# Substitutions in an antibody Fv modelled against a DUF2283 protein

The target is a DUF2283 domain-containing protein from Pseudomonadota: MNQTYDSSTDSLYLEVRPLPSRRTGEVEEDVFLDLGEDGDPFGYDIKHASEKTELVQRFMRECDHQARSPCAE

The starting Fv, numbered sequentially along each chain, is: VH: QVQLQQSGPGLVKPSQTLSLTCGISGDSITSSGVTWNWLRQSPSRGLEWLGRTHSSPSLTNDYAVSMKSRITINPDTSRNQFSLQLNSVTPEDTAVYYCARKAVPEDGSGPAPFDVWGRGTLVTVSS VL: QSVLTQPPSASGTPGQRVTISCSGSSSNIEMAGVNWYQQVPGKPPKLLIYYNKRRSSGVSDRFSGSKSGTSASLAISGLQSEDEADYYCEAFGVFLGESVFGGGTKLTVL

Folding the sequences together gives this model.
Amino acid sequence: MNQTYDSSTDSLYLEVRPLPSRRTGEVEEDVFLDLGEDGDPFGYDIKHASEKTELVQRFMRECDHQARSPCAE
Amino acid sequence: QVQLQQSGPGLVKPSQTLSLTCGISGDSITSSGVTWNWLRQSPSRGLEWLGRTHSSPSLTNDYAVSMKSRITINPDTSRNQFSLQLNSVTPEDTAVYYCARKAVPEDGSGPAPFDVWGRGTLVTVSS
Amino acid sequence: QSVLTQPPSASGTPGQRVTISCSGSSSNIEMAGVNWYQQVPGKPPKLLIYYNKRRSSGVSDRFSGSKSGTSASLAISGLQSEDEADYYCEAFGVFLGESVFGGGTKLTVL
């Protein structure tokens, strides 16, 4: 999983899979879901990311226990 | 209207290969935005996803970690169908097996749900 | 030992409103949403609700869904005898790469 942070916009992108994506869902305010061509989650675009640290932390904690691919650190 | 038609034997002996086929009408196995899935249901384990095939952008098969060593799913584009083979079965593999389409909703909202299901095939693994 | 947790049973009388809960985690219900299926005995599951609250085509508006954090709920208002069925929640496990299901809830209409 790749993480990309843009400090100029306070935006965090979490890329869960390397596949092409399509924006299609909203998890909650400022947290957007992108789908791959298979219709499953591909990545998450998190706006105002400094205000979402608890969400990101609990999500990332599960990556270390479940992921098929290495989690970023 | 999309329909899934399952076929295959309902009784399999231990150590043999379970083999099922799912025919598709009203849609194409190569359609984008869809995946073609096998699942099973038993009283002890409930509903379990087994694996899938999809062809866009390229042919890809994904299998549940628990089944990976024994399962094969094969698409057949000329017959518009896909198959399940599960090797080395034991009585714990006794279940109703379903094929199902997982498709992005028309309103484009959220991950693809299982929107069309076959009728199910009871497969009993017994001597 | 389903990945998602549902009560094994629920009941109500005709006309009542009943709810069925589903408990998951951040990597499934919270971040990927939840789907709900109805299974009448002897039939395959049928999609009722997708992406938390959206009704599938042809599903009565008596069925509604909601999600809060890692938990979800299916509500059935104006309970009818034909609502007697098993109900399953399902979500994609983002890190597992697999769909995961609840254990099902058997709804009895008294």

All structures and outcomes below are computed rather than measured, and remain unverified predictions.

## 1. VH R52H

VH R52H is predicted to weaken binding greatly relative to the starting design, which serves as the template until a mutant improves on it. In CDR-H2, VH R52 forms salt bridges with target D38 and D40. Histidine is shorter and mostly neutral, so it probably cannot serve this acidic loop, and the mutant has no reliable binding pose.

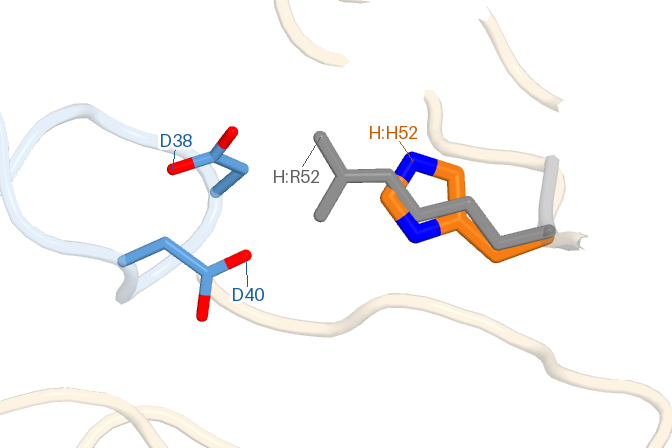
VH R52H overlaid on the template pose near target D38 and D40, with the old side chain gray, the new one orange and target residues blue. The close-ups each come from a single predicted structure, whose polar contacts are dashed; the text follows the consensus of the predictions, so the two can differ.

## 2. VL S26D/F92Y/V94R

With VL S26D/F92Y/V94R, predicted affinity is much lower. In the template, VL S26 hydrogen-bonds to target F59 and E62, VL F92 rests on target D40 and P41, and VL V94 lies against target V16, P41, Y44 and F59. Arginine seems ill suited to that largely hydrophobic patch, but the mutant cannot be placed with confidence and no substitution can be singled out.

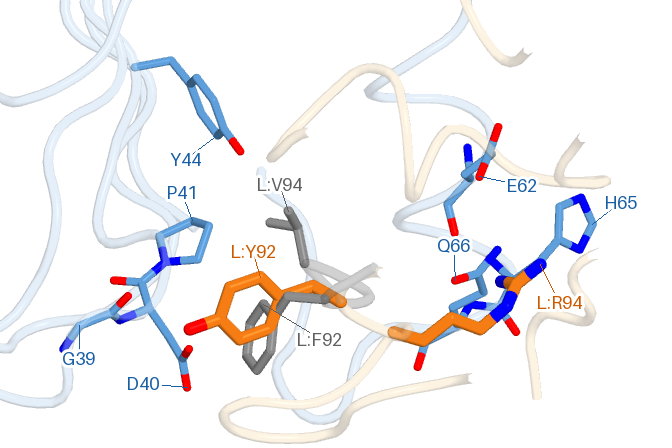
VL V94R and F92Y overlaid on the template pose, near target D40, P41 and Y44.

## 3. VH K102Y/A112R, VL G97T

VH K102Y/A112R with VL G97T is expected to be a far weaker binder, and its position on the target is uncertain. In the template's CDR-H3, VH K102 pairs with target D40, while VH A112 meets target G39 backbone to backbone. VL G97 has no stable contact. Losing the charge pair or crowding the close backbone approach could each be responsible.

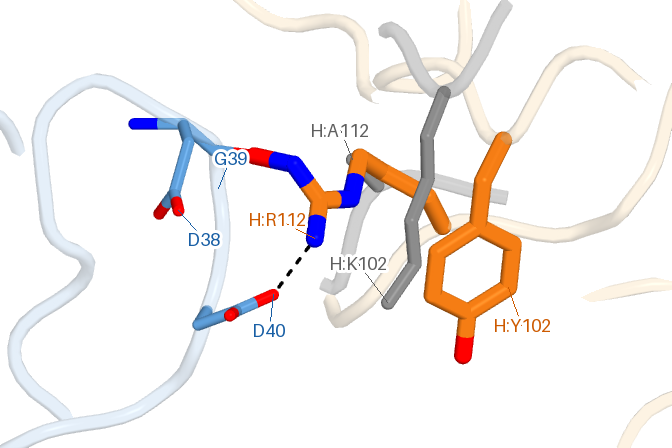
VH A112R and K102Y beside target D38, G39 and D40.

## 4. VL S27R

VL S27R comes out far behind in the prediction. In CDR-L1, VL S27 fits against target F59 and E62 and hydrogen-bonds to target E62 and Q66. Arginine might seem a natural partner for the glutamate, yet no convincing complex emerges, suggesting too little room beside the target's helix.

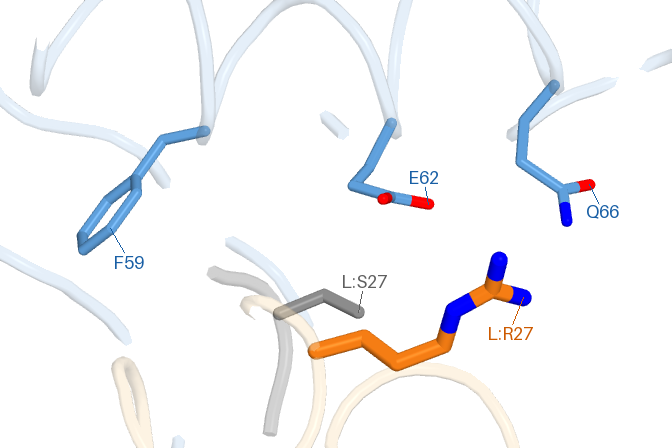
VL S27R with target F59, E62 and Q66.

## 5. VL S27H

Predicted binding is reduced by VL S27H. Histidine still touches target E62 and finds the backbone of target R58 and R61, but the serine's hydrogen bonds disappear, as do those from neighbouring VL S25 and S26. A larger residue here appears to unsettle the whole serine run.

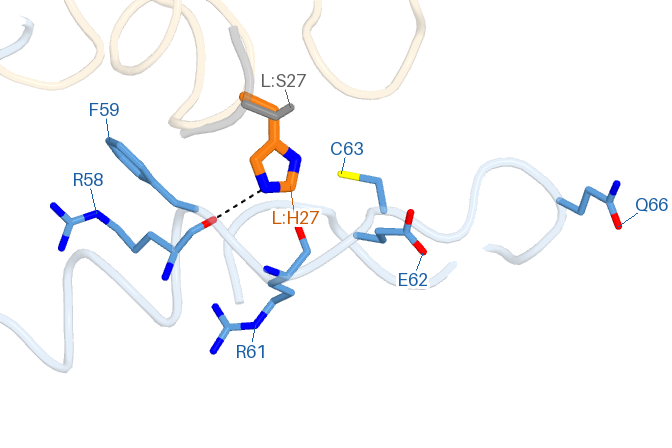
VL S27H with target R58, R61, E62 and Q66.

## 6. VH S56R, VL V94Y/F95M

Combining VH S56R with VL V94Y/F95M is predicted to weaken binding severely. The template's VH S56 hydrogen-bonds to target E37, and in CDR-L3, VL F95 spreads across target M1, F59, E62, C63 and Q66. Tyrosine may overfill the adjacent VL V94 site, and methionine lacks the broad aromatic face, although without a dependable pose these remain conjectures.

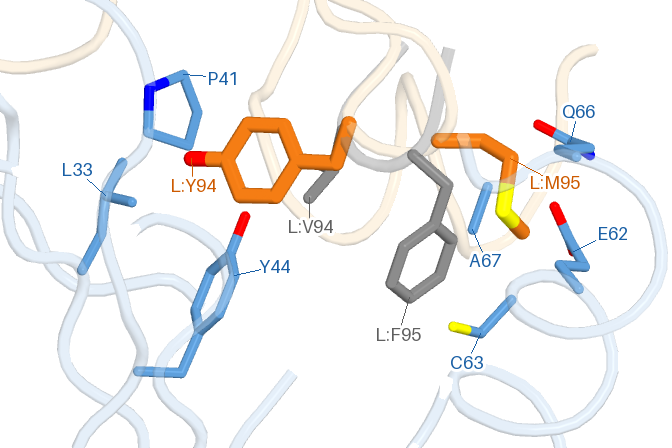
VL F95M and V94Y overlaid on the template pose, near target Y44, E62, C63 and Q66.

## 7. VL S26D

Taken alone, VL S26D gives much lower predicted affinity and no well-defined complex. The serine lies against target R58 and hydrogen-bonds to target E62 and the backbone of F59. Aspartate has no hydroxyl to donate a hydrogen bond and would bring negative charge close to target E62. This substitution could by itself account for the result of mutant 2.

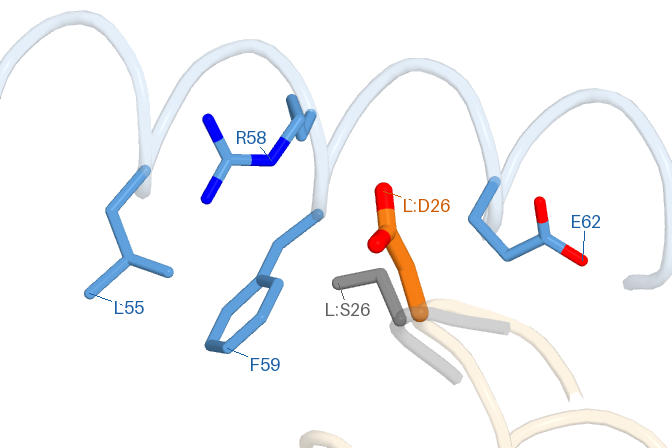
VL S26D with target R58, F59 and E62.

## 8. VL E98H

VL E98H leaves predicted binding essentially unchanged, and the template is kept. Neither residue holds a stable contact at this CDR-L3 position. Small shifts elsewhere, including VL M31 reaching target V31 and VL E30 leaving target L55, bring no net benefit.

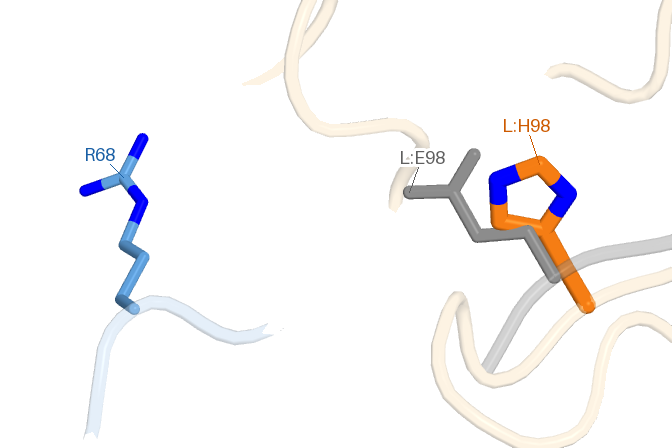
VL E98H near target R68.

## 9. VH S32G

Predicted binding is improved by VH S32G, which becomes the new template. Neither serine nor glycine at this CDR-H1 position engages the target consistently, so the contacts do not explain the gain. Glycine may let the loop adopt a more favorable backbone conformation.

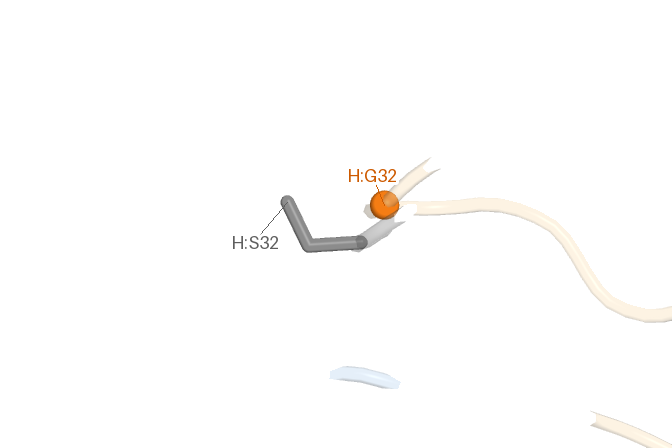
VH S32G, with no target residue close enough to be drawn.

## 10. VL S27K

VL S27K is expected to be a much weaker binder than the new template. Lysine exchanges the serine's contacts with target F59, E62 and Q66 for hydrogen bonding to the backbone of target R58. The Fv shifts, and VH Y63 loses target R68 while VH V104 and G108 lose target R23. As with arginine and histidine, size is the likely problem.

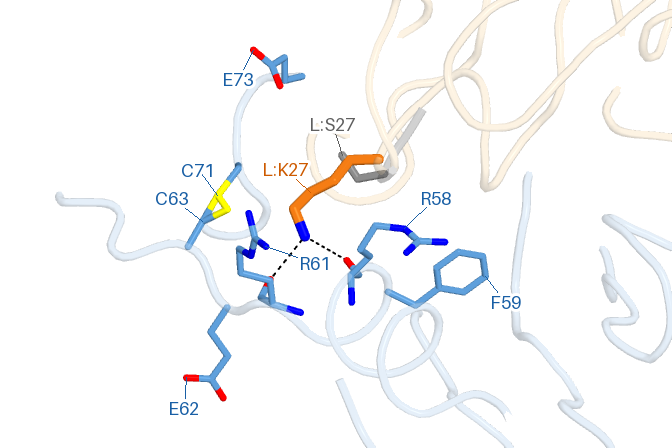
VL S27K with target R58, F59 and E62.

## 11. VH S55G/T60S, VL G97S

VH S55G/T60S with VL G97S comes out behind in the prediction. Neither CDR-H2 position has a lasting contact before or after, and VL residue 97 merely goes from grazing target R68 to grazing target R17. Target D38 loses its contacts with VH T35 and R52 and engages VH H54 instead. The cost may be indirect, but its source is unresolved.

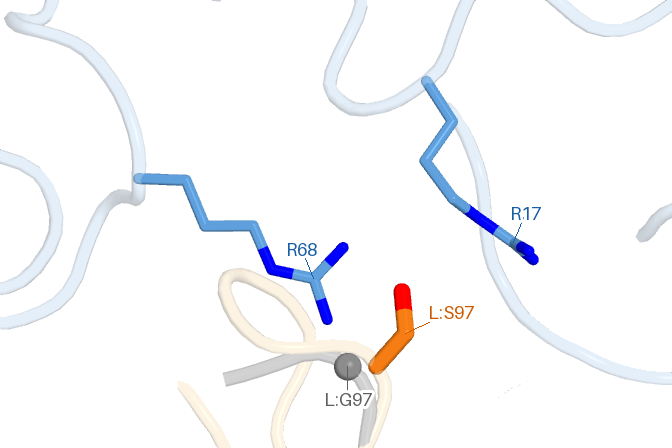
VL G97S with target R17 and R68.

## 12. VH P111V/A112T, VL F92S

For VH P111V/A112T with VL F92S, predicted affinity falls sharply and the pose becomes unreliable. In the template, VH P111 lies on target L35 and P41, VH A112 on target G39, and VL F92 on target D40 and P41. Branched side chains may distort this close fit, while serine removes the aromatic cover over target P41; their effects cannot be separated.

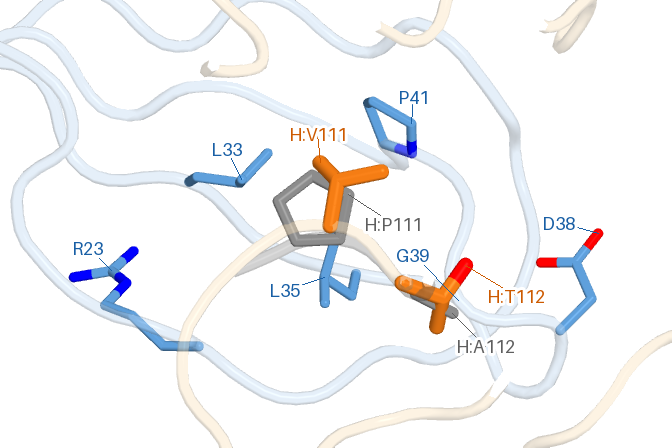
VH P111V and A112T with target L35, G39 and P41.

## 13. VH L59G/P113I, VL G97Q

VH L59G/P113I with VL G97Q is predicted to strengthen binding greatly, and all three substitutions pass into the template. Where glycine only brushed target R68, VL Q97 lies against target R17 and hydrogen-bonds to it and to the backbone of target P41. Framework VH D62 also gains a salt bridge with target R17, although VH R52 no longer rests on target D38, nor VL V94 on target P41.

Glutamine's length and its amide, both donor and acceptor, plausibly reach partners that serine could not. The VH substitutions make no stable contact but may reshape their loops, so the gain belongs to the set.

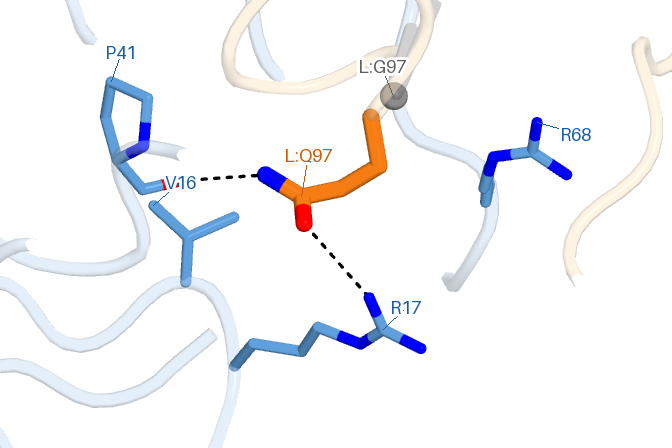
VL G97Q with target V16, R17, P41 and R68.

## 14. VH K102Y/P111T, VL L96I

Predicted binding is strongly reduced by VH K102Y/P111T with VL L96I, and no trustworthy pose remains. As in mutant 3, tyrosine removes the charge that pairs with target D40. Threonine puts a polar group where proline covered target L35 and P41, and isoleucine alters a residue touching target Q66 and R68. Any of these may contribute.

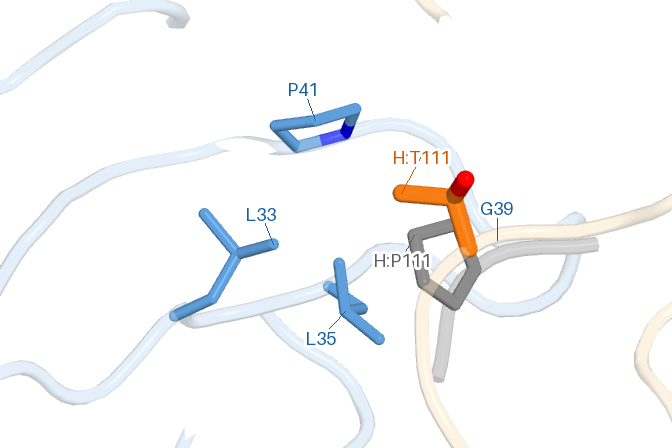
VH P111T with target L33, L35, G39 and P41.

## 15. VL L96M

With VL L96M, predicted affinity is about the same, so the template keeps leucine. Methionine preserves the contact with target Q66 but not the backbone hydrogen bond to target R68. The site seems to tolerate another flexible, hydrophobic side chain of similar size.

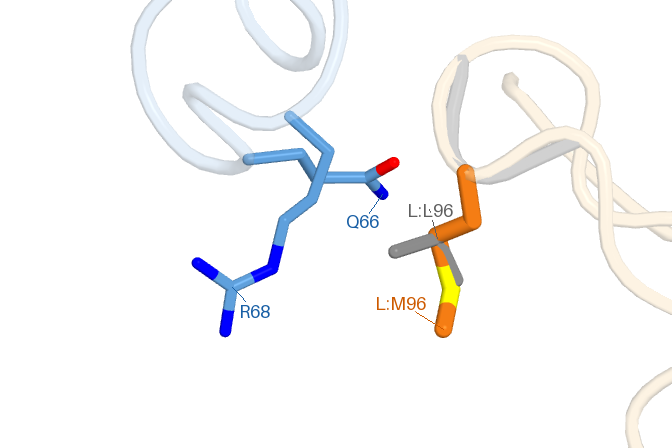
VL L96M with target Q66 and R68.

## 16. VL S26D

On the present template, VL S26D again comes out far behind in the prediction. This time a pose is available: aspartate forms a salt bridge with target R58 but sits near the like-charged target E62. The serine's hydrogen bonds are lost, along with the backbone bond from VL S27 to target E62. The new charge pair apparently cannot repay the repulsion and lost bonding.

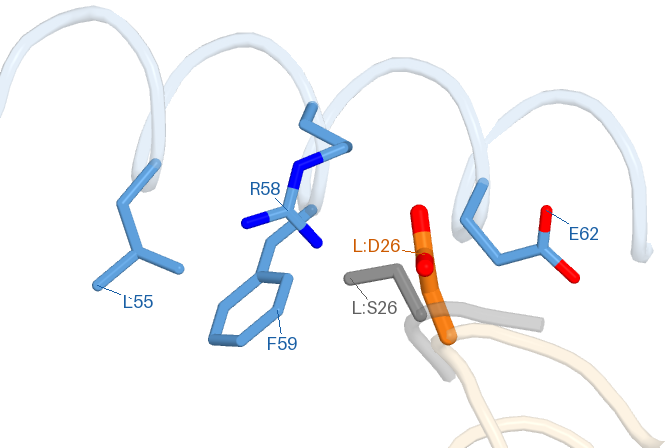
VL S26D with target L55, R58, F59 and E62.

## 17. VH G33L/R52G/A112Y

VH G33L/R52G/A112Y is expected to be a far weaker binder, with no settled placement on the target. In the template, the backbones of VH G33 and A112 bond to target E37 and G39 respectively, and VH R52 pairs with target D40. Adding bulk at both close approaches while removing the positive charge probably disrupts recognition of this loop.

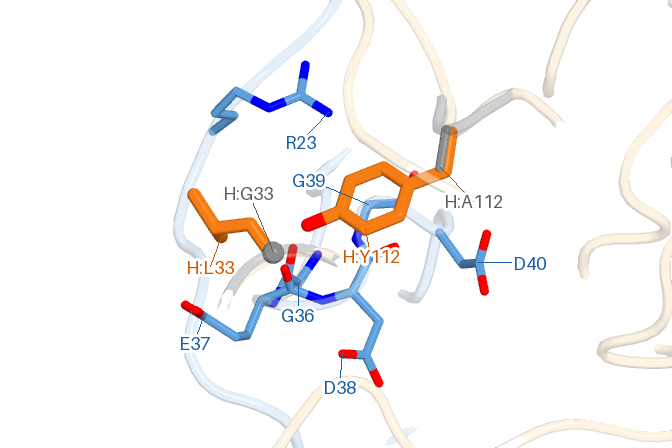
VH A112Y and G33L overlaid on the template pose, near target E37, D38, G39 and D40.

## 18. VH G33K, VL F92R/E98D

VH G33K with VL F92R/E98D is predicted to weaken binding markedly. VH K33 only skims target E37 and D38, losing glycine's backbone hydrogen bond. VL R92 stays on target P41 and pairs with target D40, but approaches the positive target R17, and the salt bridges from VH K102 to target D40 and VH D62 to target R17 vanish. The shorter VL D98 loses the salt bridge that glutamate makes with target R68 in this template. Together, the substitutions seem to disturb an already well-matched charge network.

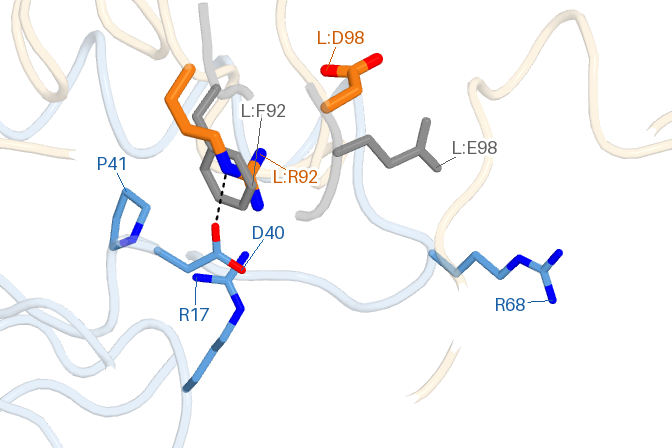
VL F92R and E98D with target R17, D40, P41 and R68.

## The final design and what the predictions favor

The best design is mutant 13, which carries VH S32G/L59G/P113I and VL G97Q. Its interface is modelled with confidence, and its predicted binding is much stronger than that of the starting design.

Its sequence is: VH: QVQLQQSGPGLVKPSQTLSLTCGISGDSITSGGVTWNWLRQSPSRGLEWLGRTHSSPSGTNDYAVSMKSRITINPDTSRNQFSLQLNSVTPEDTAVYYCARKAVPEDGSGPAIFDVWGRGTLVTVSS VL: QSVLTQPPSASGTPGQRVTISCSGSSSNIEMAGVNWYQQVPGKPPKLLIYYNKRRSSGVSDRFSGSKSGTSASLAISGLQSEDEADYYCEAFGVFLQESVFGGGTKLTVL

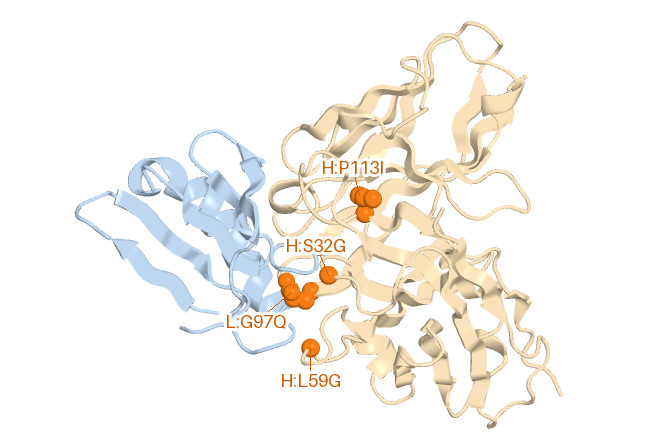
The final complex, with the target pale blue, the binder pale orange and side chains that differ from the start as orange spheres.

At the target's acidic E37–D40 loop, the predictions favor long, positive side chains at VH R52 and K102, with small residues at VH G33 and A112 where the backbones meet. Of these positions, only VH R52 is tested alone. Along the target helix bearing R58, F59, E62 and Q66, they favor the small, neutral hydrogen-bonding serines VL S26 and S27.

Hydrophobic contact comes from VH P111 and VL F92 around target P41, and from VL M31, V94 and F95 around target F59, although no single substitution tests these. Target R17 appears well served by the long polar VL Q97 and acidic VH D62. Glycine is favored at VH 32, away from direct contact, and VL 96 accepts leucine or methionine.

The predictions argue against bulk at VL 27, aspartate at VL 26 and removing positive charge near target D40. They also caution against adding a charge for the sake of one salt bridge when a like charge lies beside the intended partner.